Q: The target is a DUF6455 family protein from Pleomorphomonadaceae: MTEAMMDQRTDKPAADSEPRLMRDMIHALAIDGLVTGAERAEAAALCERCGDRGQCQEFLASPTLRGVEHAPDFCLNKDRFDALATEVPSTF

The starting minibinder is: SSERERAIYLRKEIKFEIKIAYRMLLRAEKEDERARELIELLEKLGERIDSLSLEELEELLKNLIEIFYGGYSYEELIEFMRDIIEYFVERR

Backbone model:
Amino acid sequence: MTEAMMDQRTDKPAADSEPRLMRDMIHALAIDGLVTGAERAEAAALCERCGDRGQCQEFLASPTLRGVEHAPDFCLNKDRFDALATEVPSTF
Amino acid sequence: SSERERAIYLRKEIKFEIKIAYRMLLRAEKEDERARELIELLEKLGERIDSLSLEELEELLKNLIEIFYGGYSYEELIEFMRDIIEYFVERR
Repeated sequence: MTEAMMDQRTDKPAADSEPRLMRDMIHALAIDGLVTGAERAEAAALCERCGDRGQCQEFLASPTLRGVEHAPDFCLNKDRFDALATEVPSTF
Repeated sequence: SSERERAIYLRKEIKFEIKIAYRMLLRAEKEDERARELIELLEKLGERIDSLSLEELEELLKNLIEIFYGGYSYEELIEFMRDIIEYFVERR
């Protein structure tokens, strides 16, 4: 895992097993390091049962997505993700 | 020019990734000295962003995105962030 940082690709089994839309939503909300362990597994399970993937894809494809502070209303993970996005003050 | 516009865009995106790093590290700082050390390094990186070349900005952004999208563990993220940040803080 200490390979050259510029050549590092994320093919780890955990990343491969996670829903892509979940990872994109977590990144859009800037909570990547806050959704871990059991909470991350629960979030993944909810995304695998989500019936709104098309709406999720459209939300995440917005060219003005950067800086959003809330998950969309249809998201099964909205309450947890929104709480995490406000838990630590943004200094940027 | 398009190069100036590209650099402005890249700096904005990098600041977003730094926000992700700060959130994770601030939550961990009370219990992990490495997190406190990395916060100091991140502040130095923030001071260096305006002096990085376009190529360096592209490189930095790519590396930050790759580690955050990878679903890595906390221990792996600490290691990877240190490697990336030190590399760019120490460049001339």

A: All structures and binding outcomes here are computed by a model, not measured.

Q: What does F16Y+M24F do to the starting binder, our baseline?

A: Binder F16 rests against target H27, A30 and R66, and binder M24 against target G33. The variant ranks about the same, so the baseline stays. Y16 adds hydrogen bonds to the target backbone at H27, A28, A30 and G67, while F24 still meets G33. The new bonds may only repay the cost of displacing water.

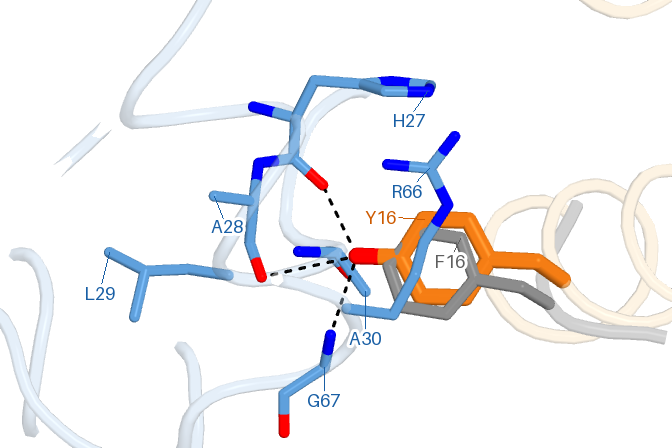
F16Y near target H27, A30 and R66, with the old side chain gray, the new one orange and target residues blue. Only one of the repeated predictions is pictured each time, with dashes for its possible hydrogen bonds; only those that persist from model to model count as bonds in the text.

Q: What about R27K+F68M+I84V?

A: Binder R27 touches target L34 and hydrogen-bonds to its backbone, F68 lies against target D32, and I84 has no steady partner. This ranks far worse. No reliable pose emerges, so the damage cannot be traced to one substitution.

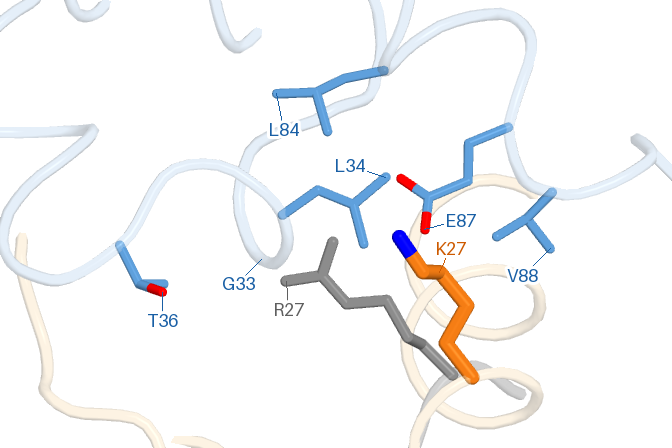
R27K overlaid on the baseline pose, near target L34, E87 and V88.

Q: And E17I+F68I?

A: Binder E17 hydrogen-bonds to target H27, while F68 contacts target D32. The modelled interaction gets much weaker, and the binder's placement is uncertain. Isoleucine offers neither a hydrogen-bonding side chain nor a flat ring, and either loss could matter.

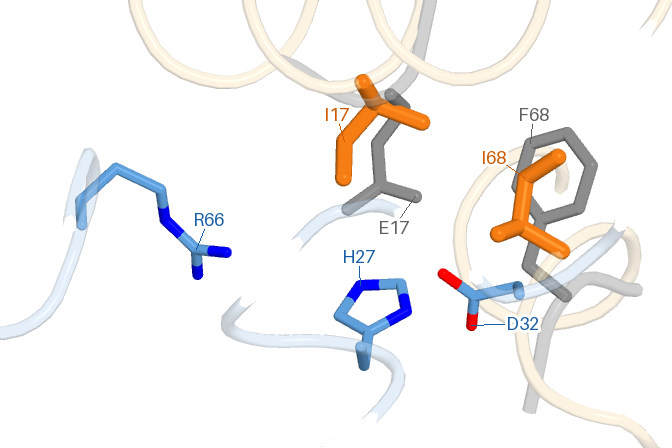
E17I+F68I overlaid on the baseline pose, with target H27, D32 and R66.

Q: How does R27M+Y69F fare?

A: Binder R27 bonds to the backbone of target L34. Y69 leans on target H27 and makes a backbone hydrogen bond with target R23. The pair is inferior by the score. F69 keeps both contacts, while M27 touches target L34 and V88 without the bond, and binder L26 leaves V88. Removing polar groups at either site may be the cost.

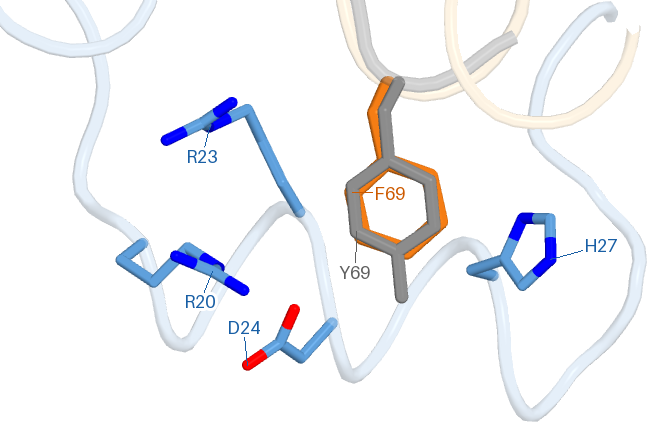
Y69F beside target R23, D24 and H27.

Q: What happens with F16Q+I18V?

A: Binder F16 covers target H27, A30 and R66, and I18 meets target F92. The variant ranks far worse, with no dependable pose. Both substitutions shrink the hydrophobic surface, which may leave too little to seat the first helix.

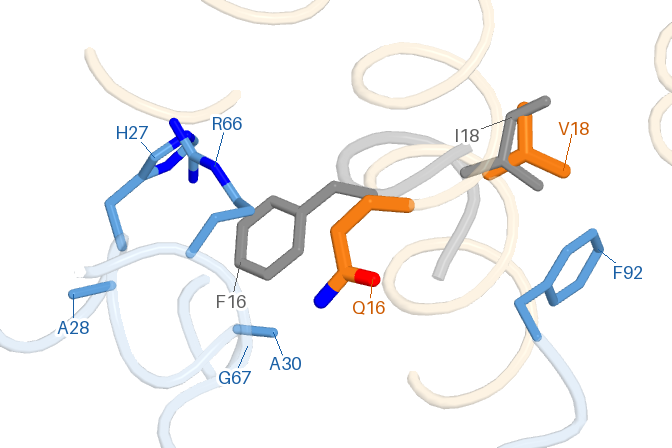
F16Q+I18V overlaid on the baseline pose, with target H27, A30, R66 and F92.

Q: And I18F+Y22E+G71K?

A: Binder I18 and Y22 both touch target F92, while G71, in a loop, grazes target A14, A15 and R40. The modelled interaction gets stronger, and this becomes the baseline. F18 stays on F92, E22 hydrogen-bonds to target S90 and T91, and K71 forms a salt bridge with target E18. Binder L26 and L42 also reach target P89 and F92, respectively. A better grip on the target's tail and the new charge pair could both help, but no substitution is isolated.

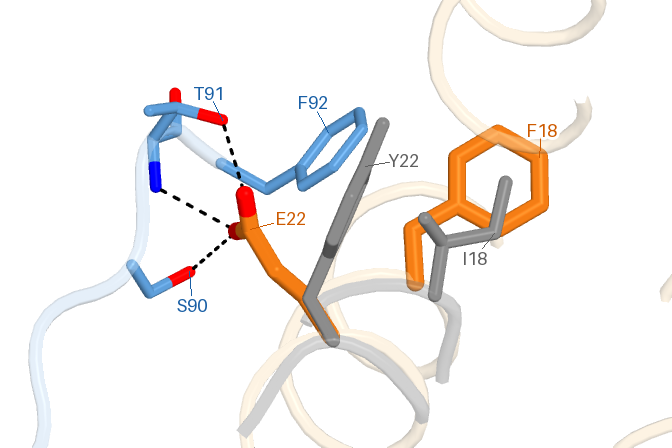
I18F+Y22E beside target S90, T91 and F92.

Q: What does E22D+Y69H do?

A: Binder E22 bonds to target S90 and T91; Y69 bonds to target R23 and D24 and rests on H27. By the score, this is far inferior. The shorter D22 keeps its hydrogen bonds but loses packing against S90 and T91, H69 retains only H27, and binder K19 leaves S90. Either site could be responsible.

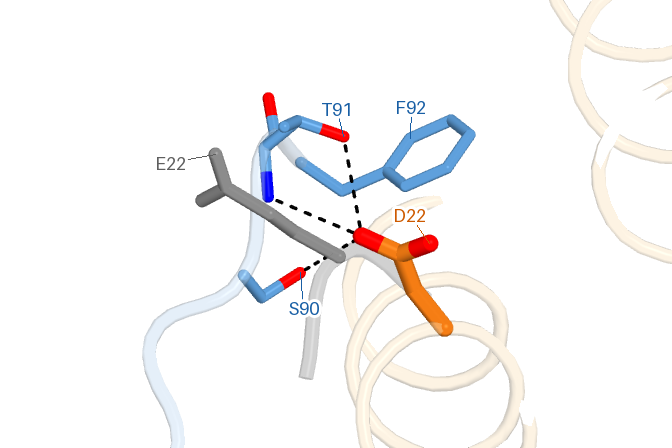
E22D beside target S90, T91 and F92.

Q: And Y69H alone?

A: Binder Y69 again starts against target R23, D24 and H27. The variant ranks far worse. H69 keeps only the backbone bond with target R23, suggesting that this baseline depends on tyrosine's reach to D24 and H27. The effect of E22D remains unresolved.

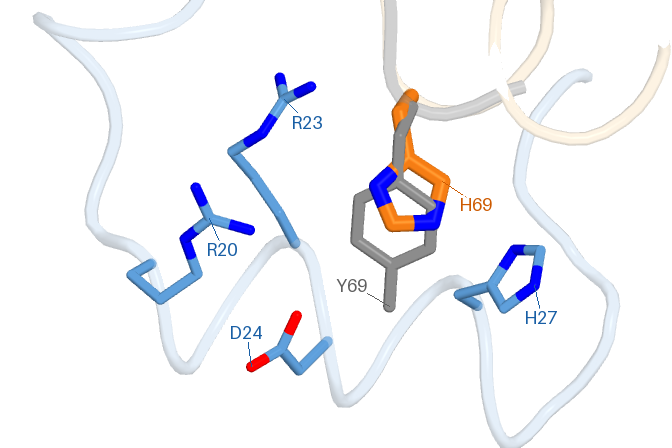
Y69H near target R23, D24 and H27.

Q: What about K19R+R23Q+Y69S?

A: Binder K19 touches target A30 and S90, binder R23 bonds to the target backbone at L29, A30, A85 and V88, and Y69 has the same partners as before. The modelled interaction gets far weaker, leaving no trustworthy pose. Losing the charge at 23 or the ring at 69 is a plausible cause, though K19R cannot be cleared.

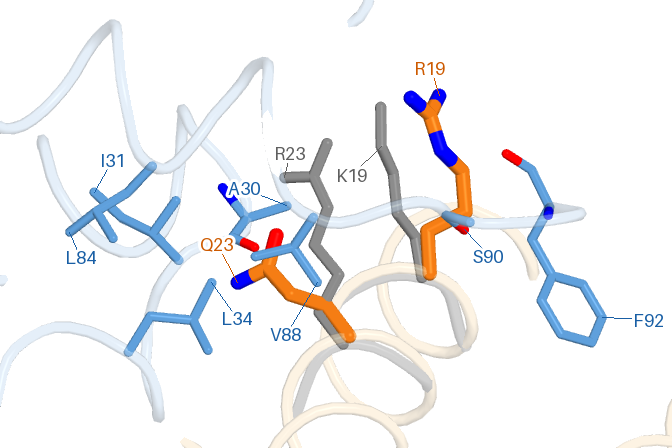
K19R+R23Q overlaid on the baseline pose, near target A30, V88 and S90.

Q: How does E17Y do?

A: Binder E17 hydrogen-bonds to target H27. Tyrosine ranks worse. It lies against H27 without that bond, and the pose shifts, with binder Y69 trading its bond to target D24 for one to H27. The target histidine seems to prefer a carboxylate here to a bulky ring.

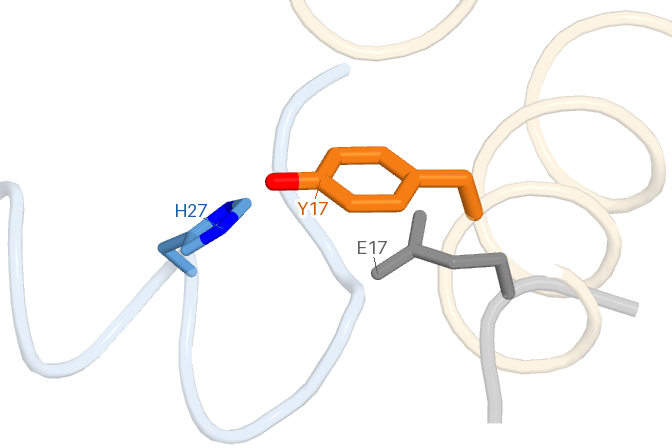
E17Y beside target H27.

Q: And F16H?

A: Binder F16 sits among target H27, A28, A30 and R66. Histidine is superior by the score and joins the baseline. It hydrogen-bonds to the backbone of H27 while still touching the others, and binder K12 reaches target R66. A compact ring that both packs and donates a bond probably suits this partly polar patch. Bonding alone may not suffice, since the Y16 variant brings no gain.

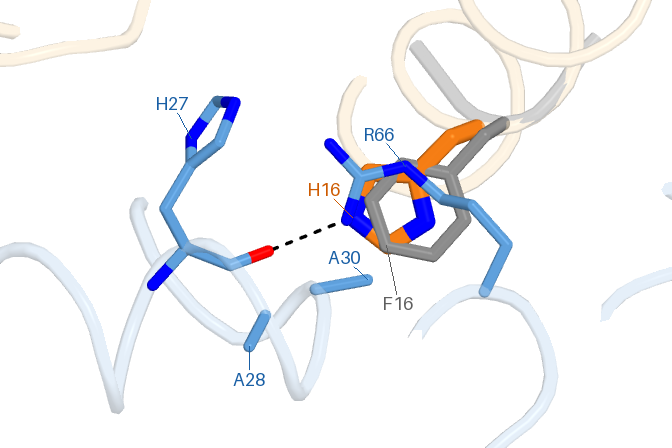
F16H among target H27, A28, A30 and R66.

Q: What comes of A7M+F68M+K71G?

A: In this baseline, binder A7 has no stable contact, F68 skims target H27 and D32, and K71 just brushes target P13. The variant ranks worse. None of the new residues holds the target, the pose moves, and binder K12, I20 and E22 lose packing on target R66, H27 and T91, respectively. Glycine may loosen the loop, but such faint original contacts explain little.

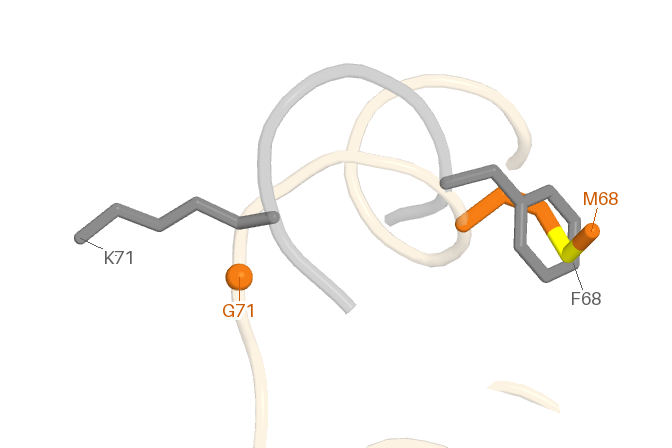
F68M+K71G, with the old binder overlaid on the new pose and no target residue close enough to draw.

Q: And I20S+L42F+Y72H?

A: Binder I20 nestles against target H27, A30 and D32, L42 touches target F92, and Y72 has no steady partner. The modelled interaction gets weaker. In a shifted pose, S20 bonds to D32 but loses H27, and F42 lets go of F92. The new bond probably cannot replace the lost hydrophobic packing.

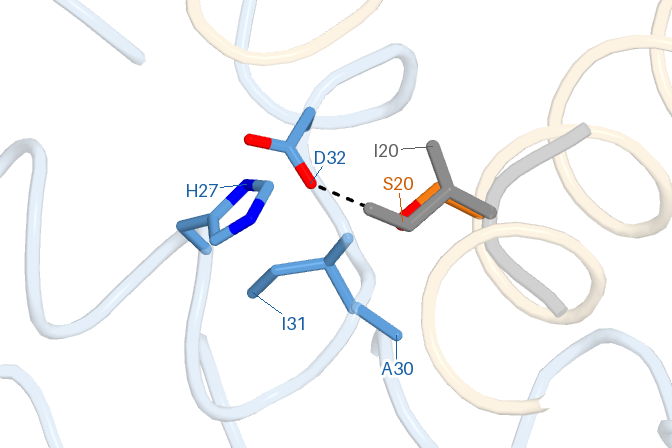
I20S near target H27, A30 and D32.

Q: What about H16F+L26R?

A: Binder H16 bonds to the backbone of target H27, and L26 rests on target V88. The result is inferior by the score. F16 packs without the bond, and R26 only grazes target V88 and P89. Undoing F16H likely explains some of the drop, and a charged side chain may be a poor match for valine.

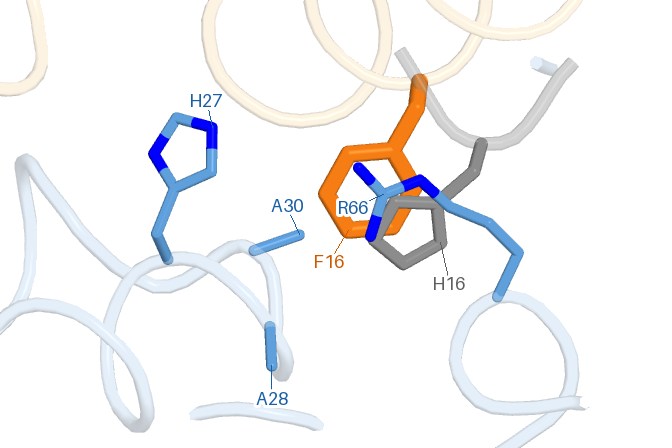
H16F among target H27, A28, A30 and R66.

Q: How does R23K+Y69H fare?

A: Binder R23 bonds to the target backbone at L29, A30, A85 and V88, while Y69 touches target R23, D24 and H27, bonding to D24. The pair ranks better and becomes the baseline. K23 keeps the bonds to A85 and V88, and H69 hardly reaches the target. Binder E17 and E66 gain packing on target H27 and M6, respectively. These contacts do not readily explain the gain. Y69H alone is very costly in an earlier baseline, so its effect seems to depend on context, perhaps K23 or H16.

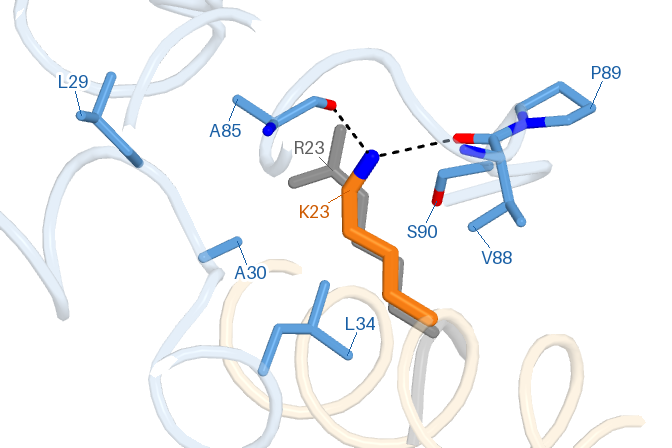
Binder R23K near target A30, A85 and V88.

Q: And K71Y?

A: Binder K71 now touches target A14 and A15, with a salt bridge to target E18 and a backbone bond to target K12. The score is essentially unchanged, so lysine stays. Y71 hydrogen-bonds to target A15, E18 and R23, but the pose shifts and binder E17, E66 and Y72 lose packing. Gains and losses appear to cancel.

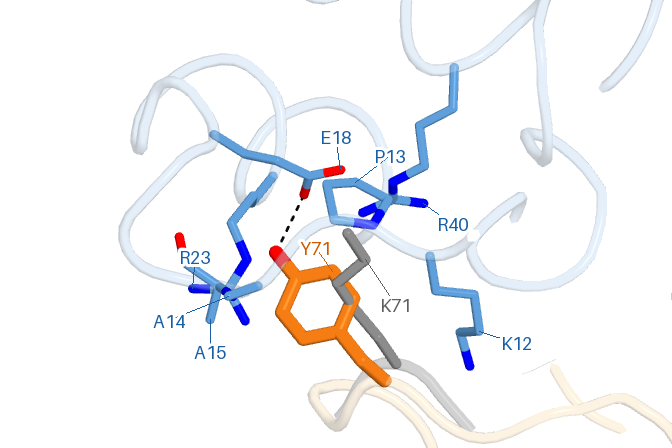
K71Y near target A15, E18 and R23, with the old binder overlaid on the new pose.

Q: What does E22F+E76R do?

A: Binder E22 bonds to target S90 and T91, and E76, on the fourth helix, forms a salt bridge with target K12. The modelled interaction gets much weaker. F22 touches only target F92, which binder L42 leaves, and R76 finds no steady partner. Both the lost bonds and the charge reversal near a lysine could contribute.

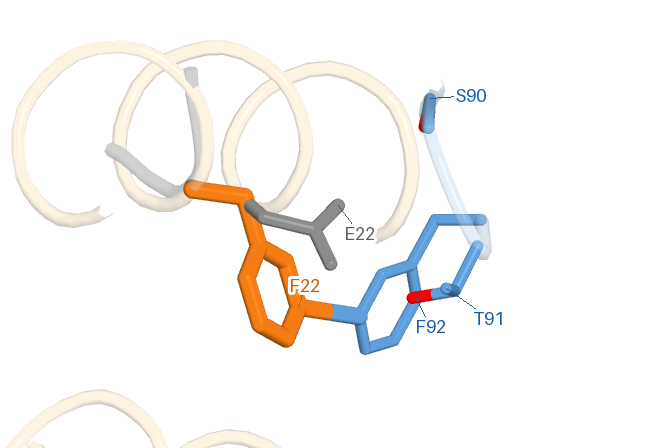
E22F beside target S90, T91 and F92.

Q: And F18P?

A: Binder F18 lies against target F92. Proline ranks far worse, and no pose is convincing. It removes the aromatic ring and lacks the backbone NH that a helix needs, so it probably distorts the first helix.

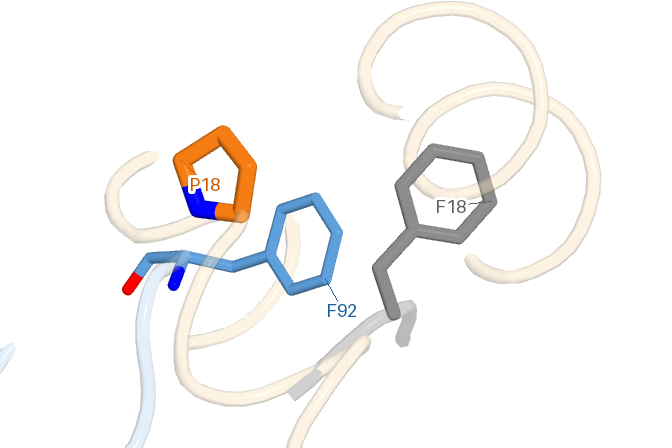
F18P overlaid on the baseline pose, beside target F92.

Q: Which design is best overall?

A: The one carrying F16H+I18F+Y22E+R23K+Y69H+G71K, which ranks far better than the start and has a confidently predicted interface: SSERERAIYLRKEIKHEFKIAEKMLLRAEKEDERARELIELLEKLGERIDSLSLEELEELLKNLIEIFHGKYSYEELIEFMRDIIEYFVERR

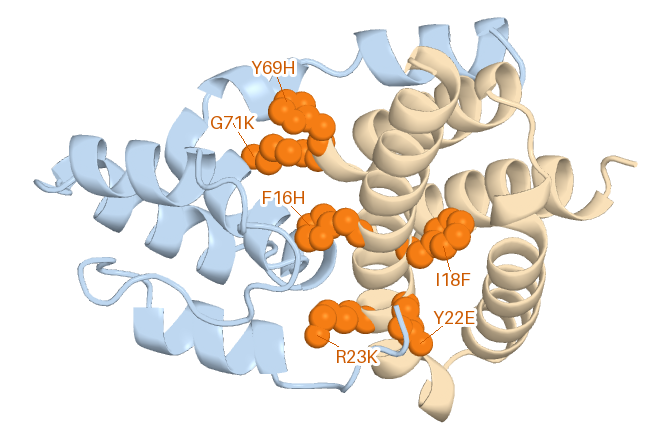
The whole final complex, with the target pale blue, the binder pale orange and side chains that differ from the start as orange spheres.

Q: What does this target want from a binder?

A: The predictions favor a first helix that engages both the patch around target H27 and the target's tail. At the patch, they favor histidine at binder position 16, glutamate at 17 and probably a hydrophobic residue at 20. Along the tail, the preferred combination has hydrophobic side chains at 18, 26 and 42 for target F92 and V88, glutamate at 22 for S90 and T91, and a positive residue at 23 for the backbone. Binder K71 and E76 add charge pairs with target E18 and K12. Much of this rests on combined substitutions, and position 69 depends on context.

The predictions disfavor proline within the first helix and tyrosine at 17. Variants that shrink the hydrophobic contacts, or replace binder E22, R27 or F68, also rank worse, though always alongside other changes. Extra hydrogen bonds alone do not ensure a stronger modelled interaction.